# Editing a nanobody against a VOC domain-containing protein

A proline in the C-terminal loop of the target, a VOC domain-containing protein, lay among tyrosine, tryptophan and glutamate side chains of the starting nanobody. Every structure here was modelled, and every verdict on binding is a prediction drawn from the modelled interface, with nothing measured.

Target: MNIDSLDHLVLTVQDIDASCAFYTEALGMQVVTFGAGRKALRFGTQKINLHAHGHEFEPKARQPAPGSADLCFLTSVPIDEVGRHLASCGVEMLGAPVARTGATGPILSIYCRDPDGNLIEISNRVPHSEKPT

Starting binder: EVQLVESGGGLVQPGGSLTLSCAASGFTFSSYLMAWYRQAPGKKRELVAGIFSSGLPFYADSVKGRFTISRDNAKNSVYLQMNSLRAEDTAVYYCAANEPGKPLGNESYWYWGQGTLVTVSS

Computed backbone of the complex, before any changes:
Amino acid sequence: MNIDSLDHLVLTVQDIDASCAFYTEALGMQVVTFGAGRKALRFGTQKINLHAHGHEFEPKARQPAPGSADLCFLTSVPIDEVGRHLASCGVEMLGAPVARTGATGPILSIYCRDPDGNLIEISNRVPHSEKPT
Amino acid sequence: EVQLVESGGGLVQPGGSLTLSCAASGFTFSSYLMAWYRQAPGKKRELVAGIFSSGLPFYADSVKGRFTISRDNAKNSVYLQMNSLRAEDTAVYYCAANEPGKPLGNESYWYWGQGTLVTVSS
Repeated sequence: MNIDSLDHLVLTVQDIDASCAFYTEALGMQVVTFGAGRKALRFGTQKINLHAHGHEFEPKARQPAPGSADLCFLTSVPIDEVGRHLASCGVEMLGAPVARTGATGPILSIYCRDPDGNLIEISNRVPHSEKPT
Repeated sequence: EVQLVESGGGLVQPGGSLTLSCAASGFTFSSYLMAWYRQAPGKKRELVAGIFSSGLPFYADSVKGRFTISRDNAKNSVYLQMNSLRAEDTAVYYCAANEPGKPLGNESYWYWGQGTLVTVSS
């Protein structure tokens, strides 16, 4: 058995329009309408489908709840520019930039919250190769 | 040509302090992100600390509270004050610079010094 990638995830949100506004303005994602008016957020080769809390589409998570997610997004936009952009959108950063370990190596991250209080980490990859001795 | 020249490395006892310096030339120093990396024998090179052109610093968890990075744009220099040194801090320390407006993850936009050895031993 071999999984190649995460294709998409679902967020359950309190207010679809508030979530769409945040993810488009603060994070540069695209809103996509599909099916009978359902909303998704597209970025790179992936998407996040949105479910309105209490009106989720079946099949769904056993306990869908707004604000229960921690998400890390990678960007090539320099983190100091990301920080200035978030400030210009009125989005508060949770502390200073910090070094973390990502799935493919070290990253430099900043944190904020979306409208439901989900933890949003925005990160740059940083160099980590060995030097010849 | 771009040059980064580290100094201040040496032998120090556990609990001691050192200040590393990096003199930079060949680029507009005030516009660059400056950083310190370190590499212990047989280990991968790791980020220790960095400082944006704005003066905003960031640190690896392993050194936070013990190390302080600073920059002096008038002297084209970046410094690493290392306090409460431990044996695990033993490494070659490299000064590094990332070109403004370029992705931090692309090594071709980074410049590196030759390194200065820090040995923490009793």

Residues are numbered sequentially along each chain, not by an antibody scheme. Binder Y37, E107, W110 and W112 surrounded that proline, target P127. The binder's CDR2 covered a patch around target P97 and L108, and its framework D61 formed a salt bridge with target R100. Each mutant was compared with the reference, the best design up to that point, and all edits were in the binder.

## 1. F52L/E107D

With F52L/E107D, the binder was predicted to bind less tightly. In the reference, CDR2 F52 lay against target I79, D80 and L108, while CDR3 E107 touched target P127 and hydrogen-bonded to target S129. The mutant could not be placed reliably. Both side chains became shorter and may have lost their reach, but their effects were not separated.

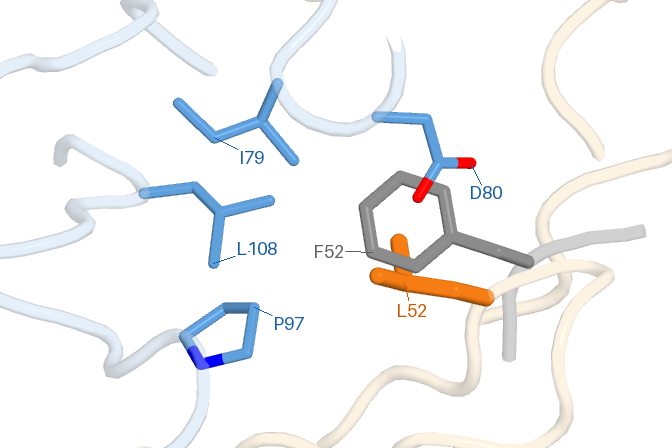
F52L near target I79, D80, P97 and L108, with the old side chain gray, the new one orange and target residues blue. Each close-up shows one of several predicted models, with close polar atoms joined by dashes; the text goes by what most predictions agree on, which may be fewer bonds.

## 2. Y109D

Y109D, placed in the reference, left predicted binding about where it was. Neither tyrosine nor aspartate at this CDR3 position made a lasting contact with the target. Binder Y94 lost its contact with target K131 at no evident cost. The edit was not kept.

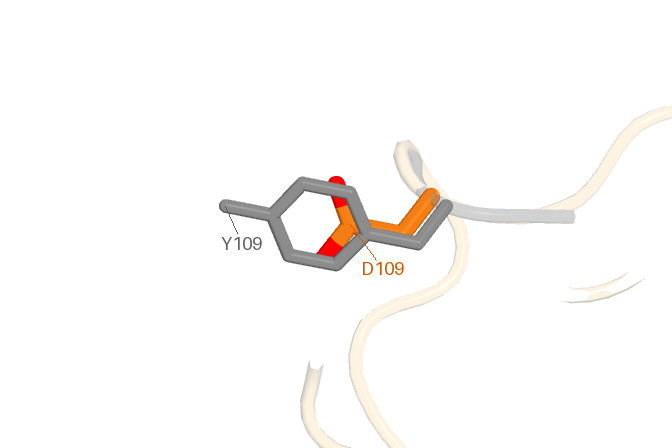
Y109D, with no target residue close enough to draw.

## 3. G101I/G105E

With G101I/G105E, computed affinity fell sharply. In CDR3, G101 had grazed target P78 and E81, and G105 had shared a backbone hydrogen bond with target R125. No dependable pose emerged. Glycine permits tight turns and close approach, so a side chain at either position may have distorted the loop or crowded the target.

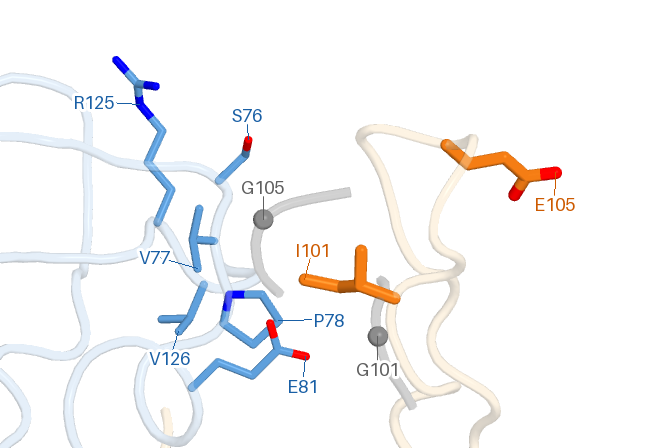
G101I/G105E laid onto the reference pose, with target S76, V77, P78, E81, R125 and V126.

## 4. G101P/P103G

Modelled binding with G101P/P103G worsened greatly. Binder P103 had rested on target S76, near the light contacts of binder G101, and the mutant had no convincing placement. The edits stiffened one point of CDR3 and loosened another, and either could have changed its shape.

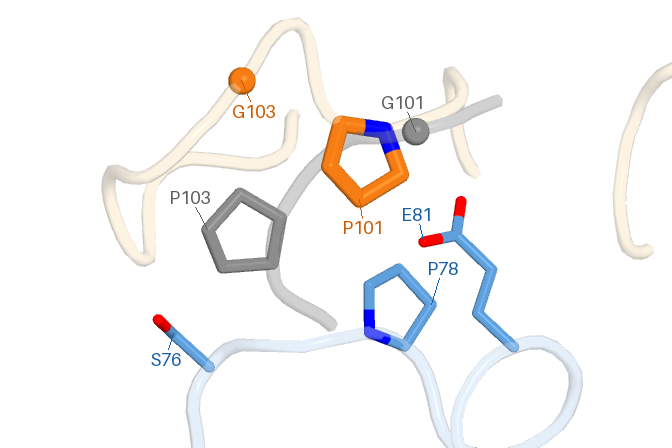
G101P/P103G laid onto the reference pose, with target S76, P78 and E81.

## 5. F58L/L104M

Introducing F58L/L104M was predicted to weaken binding severely. CDR2 F58 had covered target P97 and L108, and CDR3 L104 had met target V126. The mutant's pose was uncertain. Both replacements were hydrophobic, suggesting that shape also mattered at one or both positions.

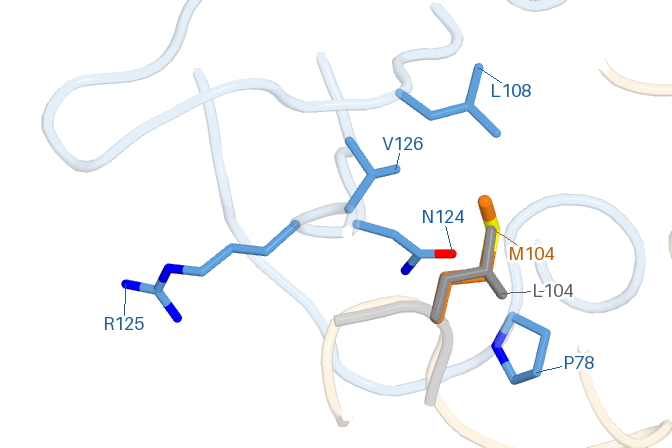
L104M with target P78, L108, N124, R125 and V126.

## 6. W110Y

Relative to the reference, W110Y made the nanobody a far poorer predicted binder. CDR3 W110 had pressed against target P127, and this single edit left the complex without a reliable pose. Proline rings sit well on aromatic faces, and tyrosine's smaller ring probably could not replace the broad indole.

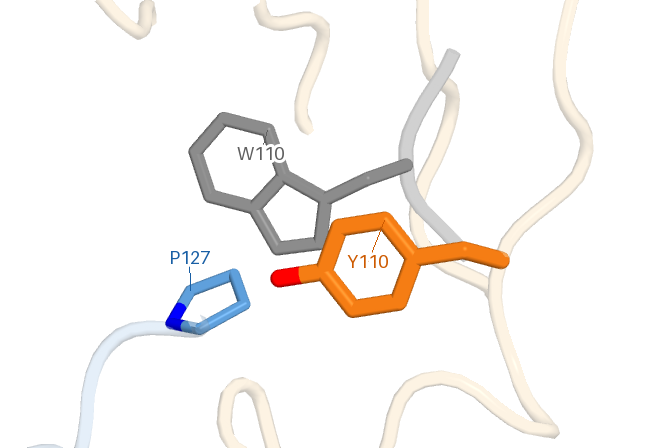
W110Y with target P127.

## 7. N98L/Y109D

With N98L/Y109D, the binder appeared in the model to bind more tightly, and this mutant became the reference. Neither CDR3 position touched the target consistently before or after, so contacts did not explain the gain. Y109D alone had been neutral, which pointed to N98L, by itself or together with the aspartate. Leucine may have improved packing at the base of the loop.

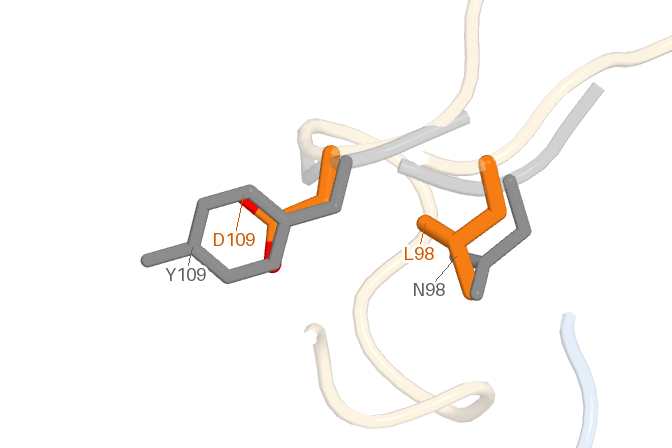
N98L/Y109D, with no target residue near enough to show.

## 8. F52R/Y59L

F52R/Y59L, placed in the new reference, shifted predicted binding very unfavorably. Binder F52 had contacted target D80 and L108, while binder Y59 only brushed target A99. Arginine could in principle pair with target D80, but no trustworthy pose was found. Charge beside target L108 may have been costly, although Y59L could also have contributed.

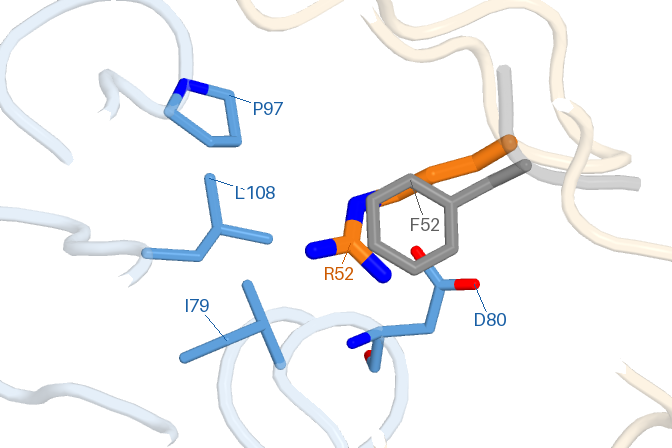
F52R with target I79, D80, P97 and L108.

## 9. F58N/Y59F

With F58N/Y59F, predicted affinity dropped steeply. Binder F58 had lain over target P97 and L108, with Y59 just reaching target A99, and the mutant's contacts could not be established. A small polar amide seemed a poor match for that nonpolar patch, though the loss of the Y59 hydroxyl was not tested separately.

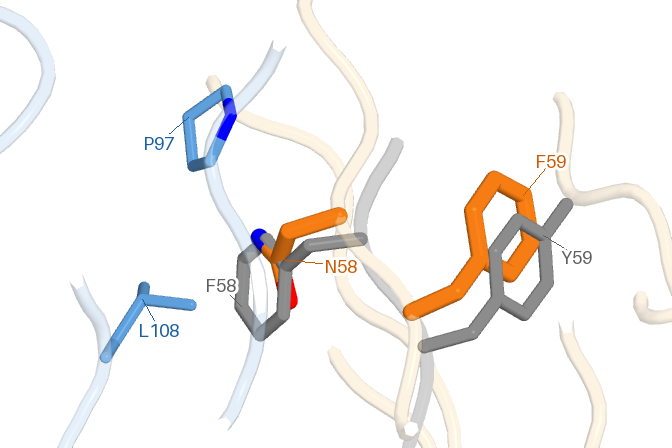
F58N/Y59F with target P97 and L108.

## 10. F58W

Computed binding with F58W worsened. Tryptophan still met target P97 and L108, as phenylalanine had. The larger ring gained no new partner and perhaps fitted less neatly, so F58 stayed.

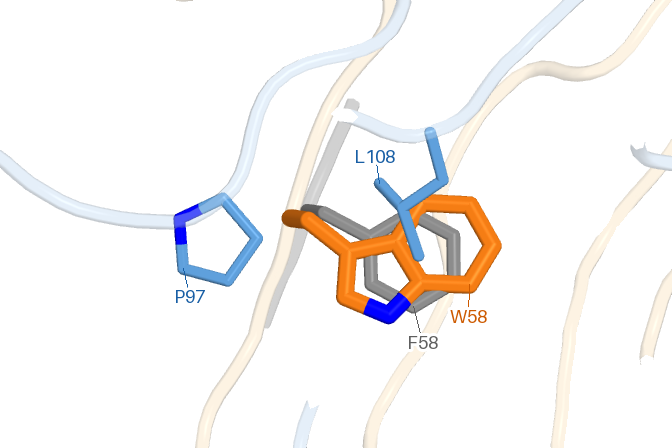
F58W with target P97 and L108.

## 11. P57I/N106S

Introducing P57I/N106S was predicted to improve binding, and both edits were carried forward. CDR2 P57 had made no stable target contact, whereas I57 lightly touched target A96 and P97. CDR3 position 106 had no steady partner in either form. Elsewhere, binder L56 gained contact with target D80, and binder E107 gained a hydrogen bond to the backbone of target H128. The loops may have settled more closely on the target, but neither edit could be credited alone.

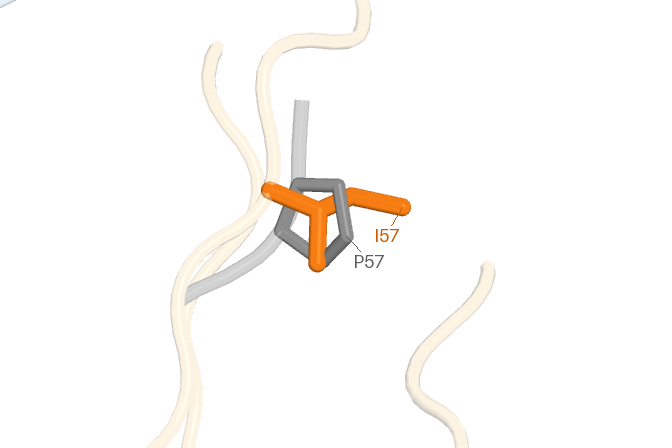
P57I, with no target residue close enough to draw.

## 12. G101P

Relative to the updated reference, G101P made the nanobody a much poorer binder in the prediction. Binder G101 had only skimmed target P78 and E81, yet proline left no credible pose. As with the earlier paired edits here, CDR3 may have needed glycine's backbone freedom or small size.

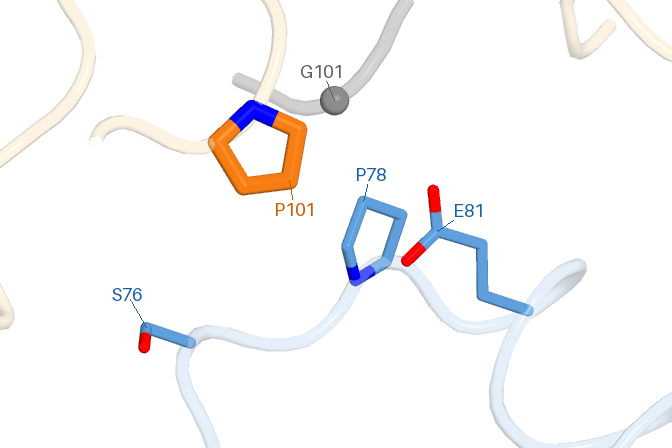
G101P with target S76, P78 and E81.

## 13. F52K/P103Q

With F52K/P103Q, the binder was computed to bind far less tightly. Binder F52 had sat against target D80 and L108, and binder P103 against target S76. The mutant could not be positioned with confidence. Each edit traded a ring for a flexible polar chain, and either might have loosened the fit.

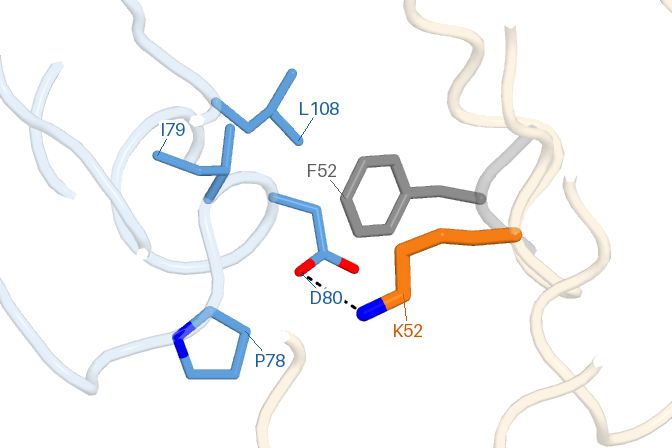
F52K with target P78, I79, D80 and L108.

## 14. F52Y/K102H

F52Y/K102H, placed in the reference, shifted modelled binding strongly for the worse. Binder F52 had met target D80 and L108, while CDR3 K102 had grazed target P78. The mutant's placement was unresolved. The patch may have lacked room for an added hydroxyl, but the histidine could equally have disturbed CDR3.

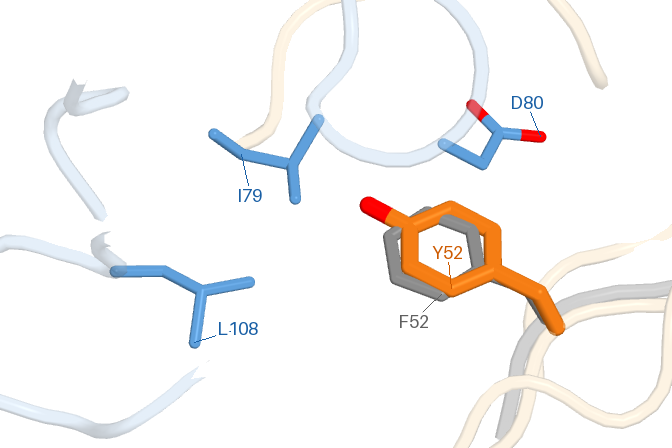
F52Y with target I79, D80 and L108.

## 15. P100G

With P100G, predicted affinity rose, and the edit was kept. Neither proline nor glycine at this CDR3 position held a steady target contact, and the changes appeared elsewhere. Binder Y59 gained a backbone-to-backbone hydrogen bond with target A99. Framework R45 came against target E130 and K131, while binder K44 lost its contact with target E130. A more flexible CDR3 may have let the whole nanobody seat itself differently.

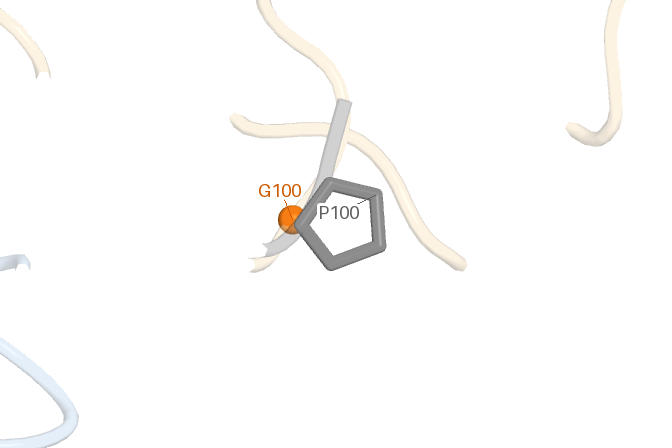
P100G, with no target residue near enough to show.

## The resulting design

The best design carried P57I/N98L/P100G/N106S/Y109D. It was predicted to bind far better than the start, with moderate confidence in the modelled interface.

Final binder: EVQLVESGGGLVQPGGSLTLSCAASGFTFSSYLMAWYRQAPGKKRELVAGIFSSGLIFYADSVKGRFTISRDNAKNSVYLQMNSLRAEDTAVYYCAALEGGKPLGSESDWYWGQGTLVTVSS

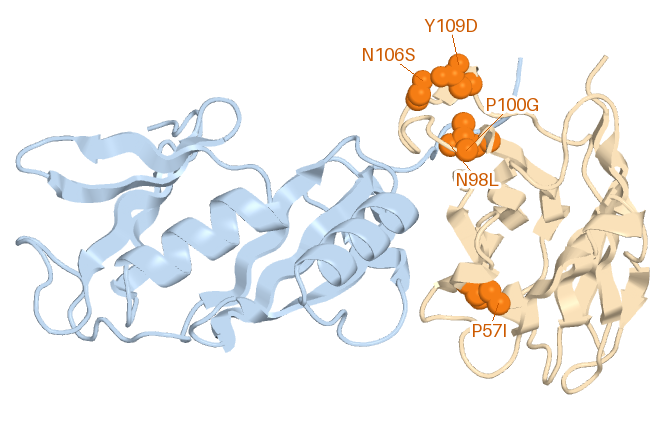
The final complex, with the target pale blue, the binder pale orange and side chains that differ from the start as orange spheres.

## What this target wants

The predictions favored an aromatic enclosure for target P127, built from binder Y37, W110 and W112, with tryptophan clearly preferred to tyrosine at 110. Nearby, binder L104 supplied a nonpolar side chain against target P78, N124 and V126, P103 rested on target S76, and E107 and the G105 backbone supplied hydrogen bonds. Those CDR3 residues were changed only in paired edits, so their individual needs remained uncertain.

On the patch around target P97 and L108, the predictions favored phenylalanine at binder 52 and 58. Every mutant that replaced either fared worse, although only F58W was tested alone. The salt bridge from binder D61 to target R100 was present at the start and the end but was never probed.

Predicted gains came from editing loop positions that had no steady target contact. The models therefore favored tuning those supporting positions while keeping glycine at binder 101, and avoided resized, polar or charged replacements for the aromatic rings at binder 52, 58 and 110.